The target is a LemA family protein from Enterobacterales.

Target sequence: MVQERQKNNIIPNLEKVVEQYRQHEASLFEKITELRSSLKQLNTDNVDLKTLADTQAKTTMLLNGLYAVAENYPDLKASQVFNNLMAEITEQQENIGAAIRIFNQNVEAFNNGIEVFP

Starting binder sequence: MTHREEFEQLIAEIRGDPGAATDEEVVRGLLLMWRIWEEDPDDLSDEELDFYRSFRREAAARARR

The predicted pose of the binder on its target:
């Protein structure tokens, strides 16, 4: 039950889980802050490729930082809550990748229409 | 309107079928879900998660076109 709820609130719960390591892992909180800032810039009504790419990069940096931290803290690495949060962030990385590819397809189709239009 | 309310409205507009959605609507559905996932204080329902999984499946298929 707690694990299911943490899926629904991943970034705030991630902050709670990693807070115990804060004095050793300040760069991780910086990565979380940067991702939250990037997410606030995403306009779901008017999505743009630059903001998607920035969000993708920040998600990747967060995941890499989390993997590195987990190697130094066996209790965190073994935590089911932490591993579930990692899986959820990985899903979002995949979703952003799909969104970018769909956008690129639409840009390509638009450009081809312009090229054939007299 | 909250991101959850926007997601519910999007589902209604496409009659619960991401396959009928435009490319823009599929991408919007994924991003709304991330905003709900990150910011909304309430737990997601099983129904909301099912729609999210459907949007993910559709987006993955379209990403391969």
């Amino acid at each position: 039950m707690v694990q299911e709820r943490q899926k629904n609130n991943i970034i705030p719960n991630l902050e709670k889980v990693v807070e115990q390591y804060r004095q050793h892992e300040a760069s991780l909180f910086e990565k979380i802050t940067e991702l939250r800032s990037s997410l606030k810039q995403l306009n779901t009504d008017n999505v743009d490729l630059k903001t998607l790419a920035d969000t993708q990069a920040k998600t990747t940096m967060l995941l890499n930082g989390l993997y590195a931290v987990a190697e130094n803290y066996p209790d965190l690495k073994a935590s089911q809550v932490f591993n579930n949060l990692m899986a959820e962030i990985t899903e979002q990385q995949e979703n952003i990748g799909a969104a970018i590819r769909i956008f690129n397809q639409n840009v390509e189709a638009f450009n081809n229409g312009i090229e054939v239009f007299p | 309107m909250t991101h959850r309310e926007e997601f519910e409205q999007l589902i209604a507009e496409i009659r619960g079928d991401p396959g009928a959605a435009t490319d823009e609507e599929v991408v919007r559905g994924l991003l709304l879900m991330w905003r709900i996932w990150e910011e909304d204080p309430d737990d997601l329902s099983d129904e909301e998660l099912d729609f999210y999984r459907s949007f993910r499946r559709e987006a993955a298929a379209r990403a391969r076109r």

All structures and changes in binding described here are computed predictions, not measurements.

Is the R65E mutant predicted to be a stronger or weaker binder than the starting design? Much weaker. Arg65, the binder's last residue, lies against the target's Gln105 and forms a hydrogen bond with it. With glutamate there, the model finds no reliable way to place the binder. Shortening the side chain and reversing its charge may cost that contact, though one bond at the end of a chain hardly explains so large an effect. Arg65 stays.

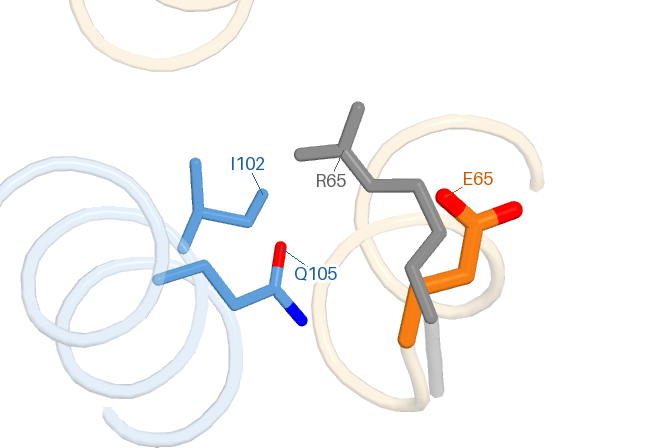
R65E overlaid on the earlier design's pose, with the old side chain in gray, the new one in orange, and target residues Ile102 and Gln105 in blue. Each close-up shows one of several predicted models, with close polar atoms joined by dashes; the description keeps to bonds found in a majority of the models.

Does the R28P mutant lose predicted affinity for the target? Yes, a great deal. From the binder's second helix, Arg28 rests against the target's Thr44, hydrogen bonds to its backbone and forms a salt bridge with Asp45. The mutant has no convincing bound position. Proline can make neither polar interaction, and it lacks the backbone NH that a helix needs, so it probably harms both the contact and the helix. The mutation is dropped.

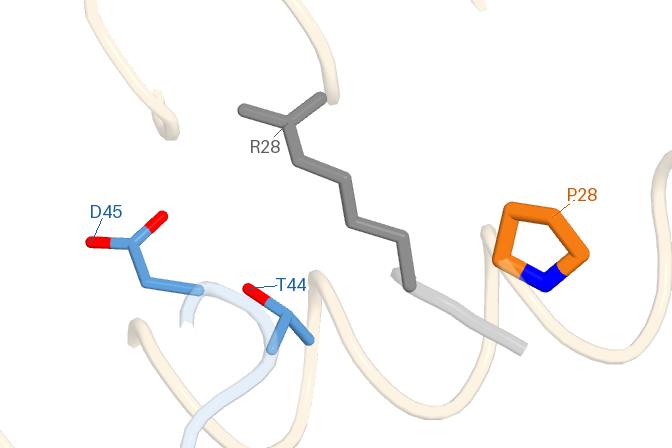
R28P beside target residues Thr44 and Asp45.

Would V27R be expected to disrupt binding? Yes, severely. Val27, also on the second helix, fits against the target's Ala99 and Ile102, and no trustworthy complex emerges once it becomes arginine. A small hydrocarbon side chain suits this nonpolar patch, whereas arginine likely brings too much bulk and a charge that is costly to bury. The starting design remains the best design so far.

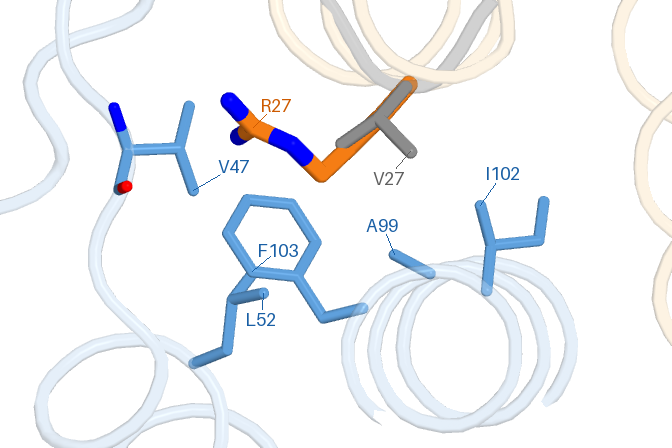
V27R overlaid on the earlier design's pose, among target residues Val47, Leu52, Ala99, Ile102 and Phe103.

Is the E6K mutant expected to keep, gain or lose binding? It is likely to gain binding. Glu6, on the binder's first helix, puts a negative charge near the target's Asp45, and lysine turns that repulsion into a salt bridge. This is the most plausible source of the gain. Farther away, the binder's Glu38 trades its salt bridge with the target's Arg36 for hydrogen bonds to the backbone of Ile10 and Ile11. E6K is carried forward in the best design so far.

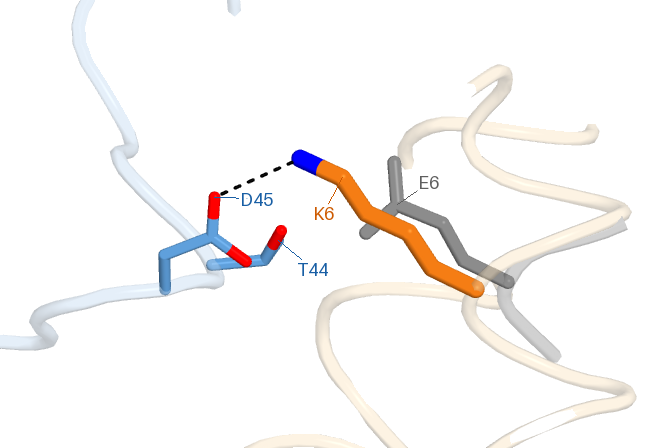
E6K beside target residues Thr44 and Asp45.

What does W37F do to predicted affinity? It leaves it about where it is. Trp37, on the binder's second helix, lies against the target's Lys7, Asn8, Ile10 and Gln92, and its backbone hydrogen bonds to Asn9. Phenylalanine gives up the contact with Asn8 and one of the bonds to Asn9 but keeps the rest. The larger ring of tryptophan thus seems dispensable. With nothing gained, the mutation is not adopted.

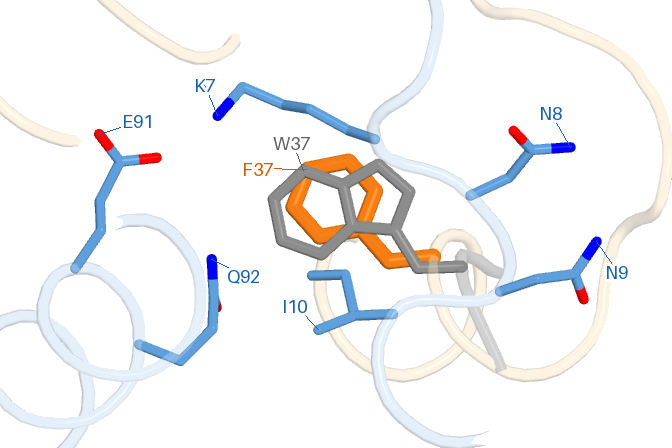
W37F among target residues Lys7, Asn8, Asn9, Ile10, Glu91 and Gln92.

True or false: compared with the best design so far, W37R changes predicted binding very little. False; it improves. Arginine gives up tryptophan's contacts with the target's Lys7 and Gln92 but still lies along Asn8 and Ile10. It adds a salt bridge with Glu88 and a hydrogen bond to the backbone of Asn8, while its own backbone bonds to Asn9 and Ile10. Next door, the binder's Glu38 leaves the target's Ile10 and Ile11, settles against Pro12 and regains its salt bridge with Arg36.

Since one aromatic ring does about as well as another here, the benefit probably comes from a long side chain whose charged tip can reach polar partners. W37R joins E6K in the best design so far.

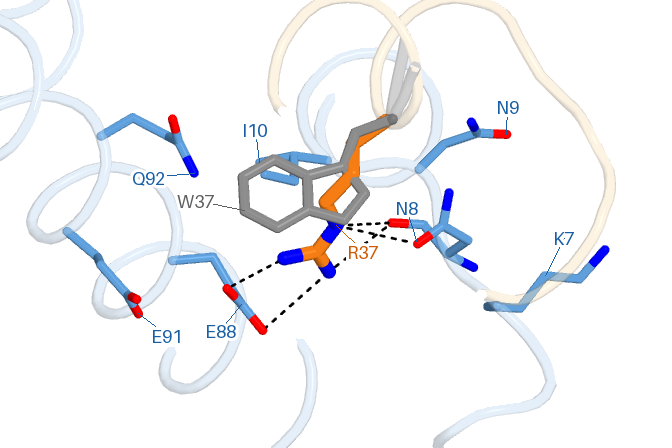
W37R among target residues Lys7, Asn8, Asn9, Ile10, Glu88, Glu91 and Gln92.

Is the R62I mutant a stronger or weaker binder in the model than the best design so far? Far weaker. Arg62, on the binder's third helix, leans on the target's Ile102 and hydrogen bonds through its backbone to Gln105. Isoleucine might look a natural partner for Ile102, yet the mutant cannot be placed with any certainty. Perhaps its short, branched shape cannot stand in for arginine's flexible stem, but the contacts do not settle the cause. Arg62 is retained.

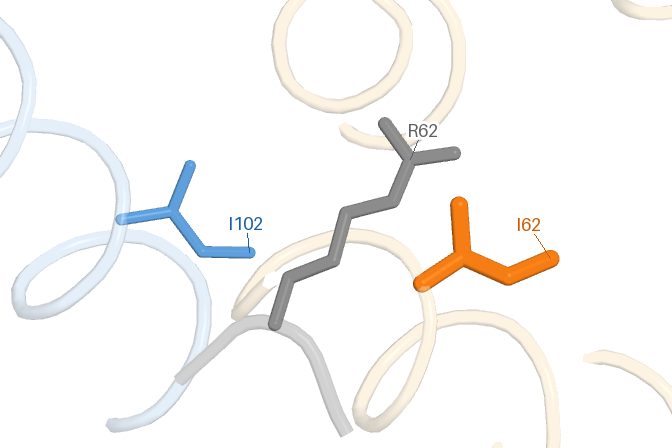
R62I overlaid on the earlier design's pose, beside target residue Ile102.

Does the E24Q mutant lose predicted affinity? No, affinity is preserved. Glu24, early in the binder's second helix, only grazes the target's Asp45, while the uncharged glutamine rests against Phe117. Removing a negative charge near Asp45 brings no clear benefit here, presumably because the two are only loosely in contact. The mutation is set aside.

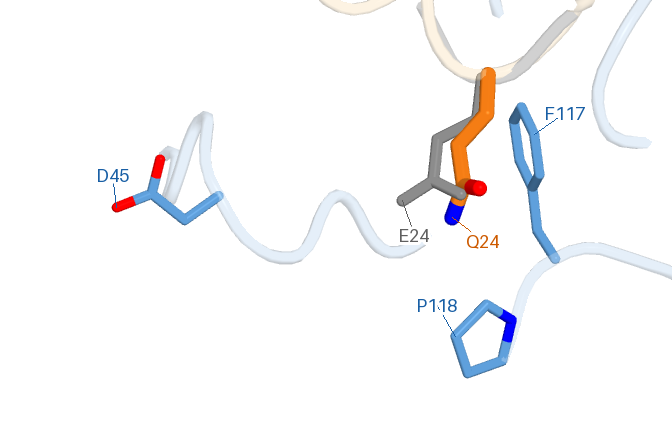
E24Q near target residues Asp45, Phe117 and Pro118.

Would D46M disrupt binding in the model? No, binding looks undisturbed. Neither aspartate nor methionine at this position on the binder's third helix makes a lasting contact with the target. A change from charged to nonpolar therefore probably has little to act on, and Asp46 stays.

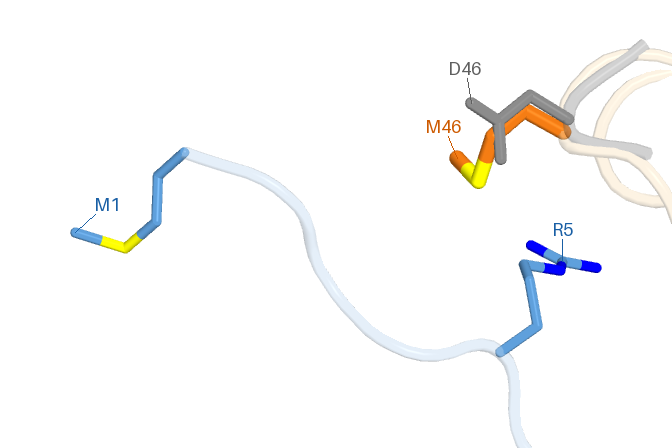
D46M with target residues Met1 and Arg5.

Should the L31F mutant be expected to keep, gain or lose binding? It is likely to keep it. Leu31, in the middle of the binder's second helix, sits against the target's Val47 and Leu52. Phenylalanine keeps Leu52, leaves Val47 and reaches Leu42, Ile96 and Ala99.

The surroundings adjust too: the binder's His3, Val27 and Leu44 pick up the target's Thr44, Val47 and Lys7, respectively, while the binder's Trp34 loses touch with Thr59. This nonpolar site appears to accept either side chain, and touching more residues brings no clear advantage. Leu31 is kept.

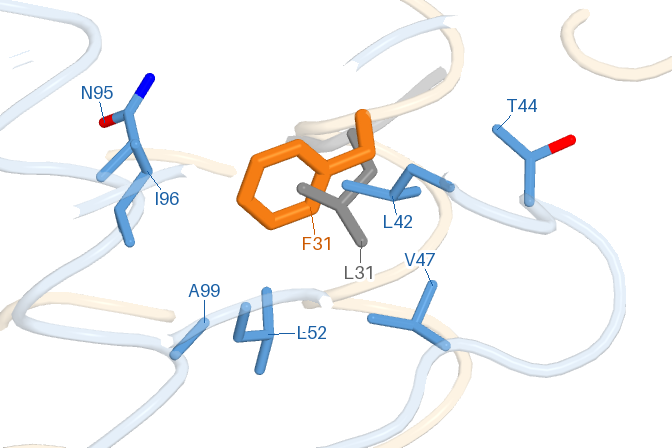
L31F among target residues Leu42, Thr44, Val47, Leu52, Asn95, Ile96 and Ala99.

What does L44I do to computed affinity? Very little. Leu44, in the loop after the binder's second helix, touches the target's Asn8. Isoleucine lies against Lys7 instead, with a hydrogen bond between the two backbones. The binder's Asp43 also meets Lys7, and its Arg37 gains contact with Gln6, including a bond to that residue's backbone. The facing loops seem able to fit together in more than one comparable way. The mutation is not carried forward.

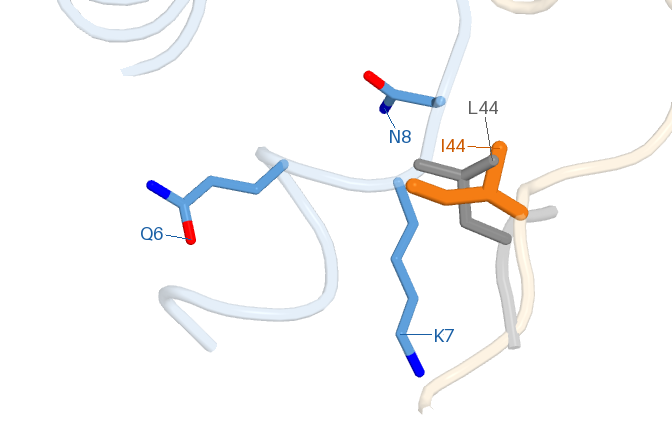
L44I beside target residues Gln6, Lys7 and Asn8.

True or false: A63H changes predicted binding very little. False; it deteriorates. Ala63, at the end of the binder's third helix, nestles against the target's Ala98 and Arg101, and its backbone hydrogen bonds to Gln105. Histidine keeps the first two contacts but loses that bond. The binder's Arg65 loses its own bond to Gln105 as well, and the distant Glu38 no longer lies snugly against the target's Arg36. The bulkier ring may nudge the binder's tail out of position. Ala63 stays.

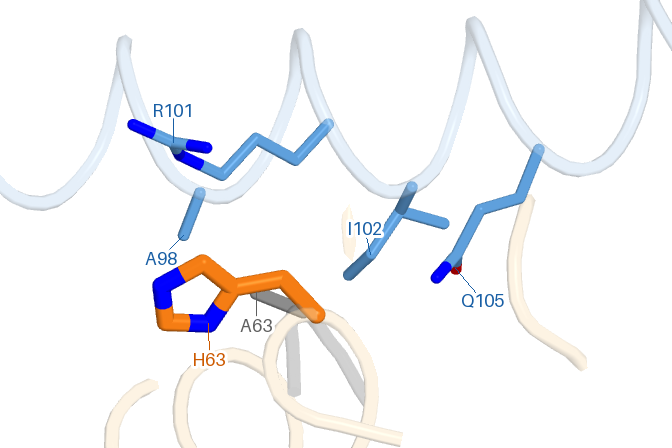
A63H among target residues Ala98, Arg101, Ile102 and Gln105.

Is the I36G mutant predicted to bind more strongly or more weakly than the best design so far? Much more weakly. Ile36, on the binder's second helix, only brushes the target's Asn8 and Asn9, yet the glycine mutant yields no dependable complex. Such slight contacts do not explain the loss. Glycine favors helices poorly and has no side chain to support its neighbors, so the damage may be to the binder's own fold. The mutation is rejected.

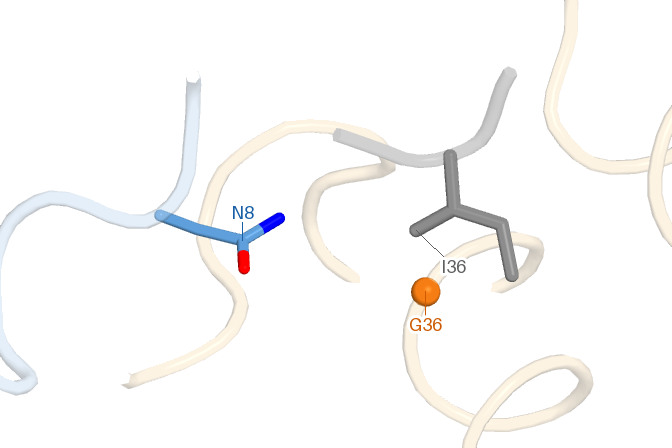
I36G overlaid on the earlier design's pose, near target residue Asn8.

Does the P41Y mutant lose affinity in the model? Yes, heavily. Pro41, in the loop between the binder's second and third helices, makes only glancing contact with the target's Asn9. With tyrosine, the binder's placement becomes uncertain. Again the lost contact explains little: proline may hold the loop in a useful shape, or the large ring may crowd the nearby target. Pro41 remains.

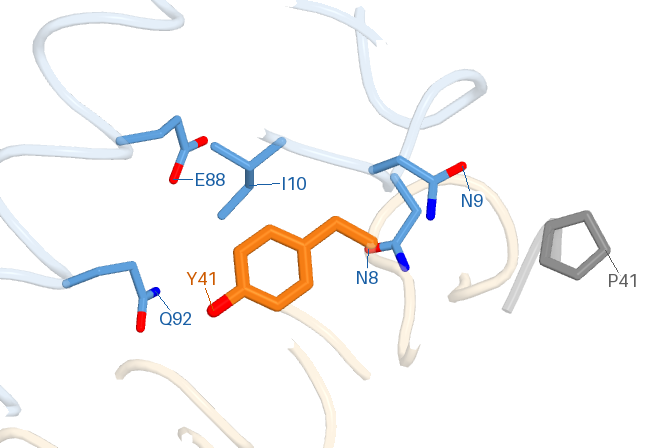
P41Y overlaid on the earlier design's pose, with target residues Asn8, Asn9, Ile10, Glu88 and Gln92.

Would R56K be expected to disrupt binding? No, it looks about the same. Arg56, on the binder's third helix, lies against the target's Glu91 and Asn95, forms salt bridges with Glu91 and Glu94, and hydrogen bonds to Asn95. Lysine keeps only the side-by-side contact with Glu91, and the binder's Tyr52 loses a hydrogen bond to Gln92. The contacts alone would suggest a loss. Perhaps a positive charge near the two glutamates is enough, or these bonds contribute little. The best design so far keeps Arg56.

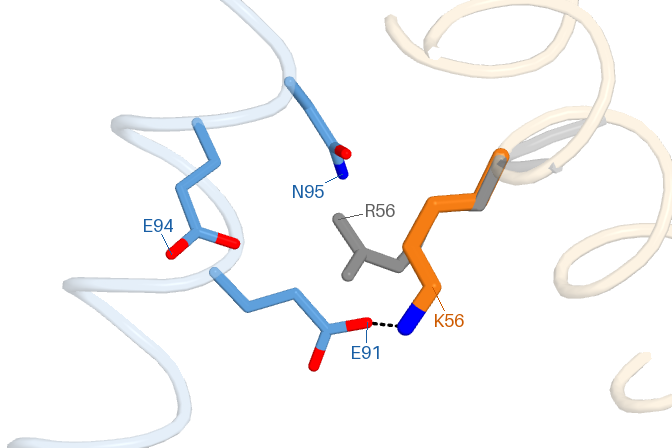
R56K beside target residues Glu91, Glu94 and Asn95.

Is the E24A mutant expected to keep, gain or lose binding? It is likely to keep it. Like glutamine before it, alanine exchanges the faint contact of the binder's Glu24 with the target's Asp45 for a contact with Phe117. Acidic, neutral polar and small side chains all fare alike, which suggests that this position contributes little. Glu24 is left in place.

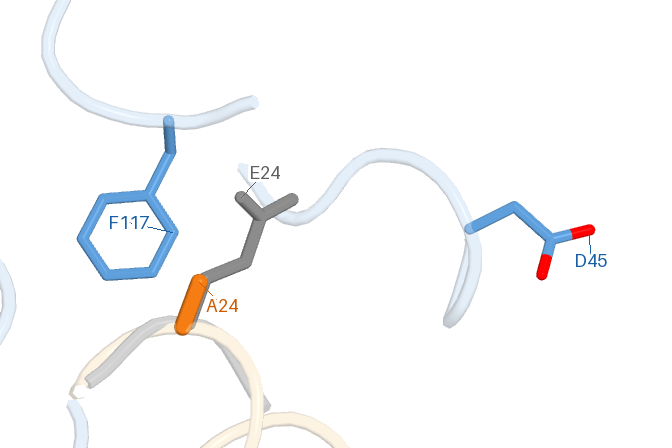
E24A near target residues Asp45 and Phe117.

What does R35K do to predicted affinity? It leaves it essentially alone. Arg35, on the binder's second helix, hydrogen bonds to the backbone of the target's Leu39 and Leu42 and rests against Leu39 and Lys40. Lysine gives up that packing but keeps both bonds, while the binder's Leu31 gains a contact with Leu42. Either long, positive side chain can apparently supply what these backbone oxygens need. The mutation is not adopted.

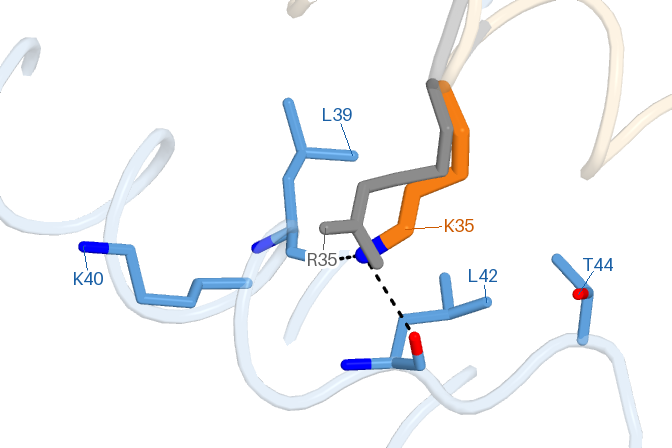
R35K beside target residues Leu39, Lys40, Leu42 and Thr44.

The best design overall carries E6K and W37R. It is predicted to bind far better than the starting design, and its interface is modelled with confidence.

Final binder sequence: MTHREKFEQLIAEIRGDPGAATDEEVVRGLLLMWRIREEDPDDLSDEELDFYRSFRREAAARARR

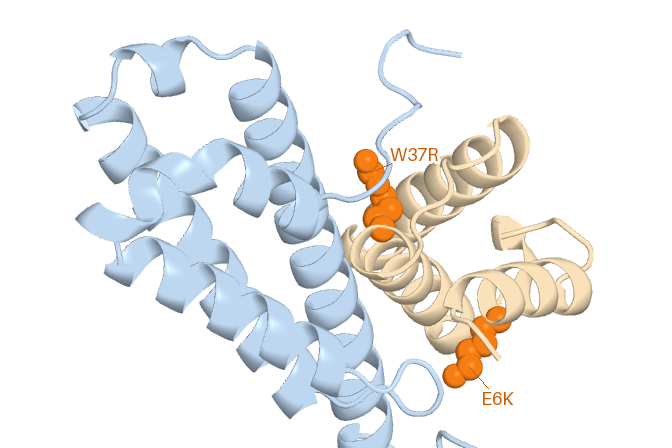
The whole final complex, with the target in pale blue, the binder in pale orange and the side chains that differ from the start as orange spheres.

For this target, the predictions favor a binder helix with a nonpolar center and positive charges around it. Binder position 27 suits a compact nonpolar side chain against the target's Ala99 and Ile102, and position 31 takes leucine or phenylalanine near Leu52. The binder's Trp34 spans the target's Leu35, Leu39, Thr55, Thr59, Gln92 and Ile96, though its importance is not tested by mutation.

Around that center, the binder's Lys6 and Arg28 pair with the target's Asp45, and the binder's Arg37 pairs with Glu88 while engaging the loop at Asn8. Arginine and lysine serve about equally at binder position 35, facing the target's backbone, and at 56, near its Glu91 and Glu94. At the binder's tail, the predictions favor Arg62, a small residue at 63 and Arg65, all close to the target's Gln105. Binder positions 24 and 46 tolerate the changes tried, and 44 accepts leucine or isoleucine.

The predictions argue against a negative charge at binder position 6 or 65, arginine at 27, isoleucine at 62 and histidine at 63. They also disfavor changes likely to unsettle the binder's shape, namely proline at 28, glycine at 36 and tyrosine in place of Pro41, even though the last two positions hardly meet the target.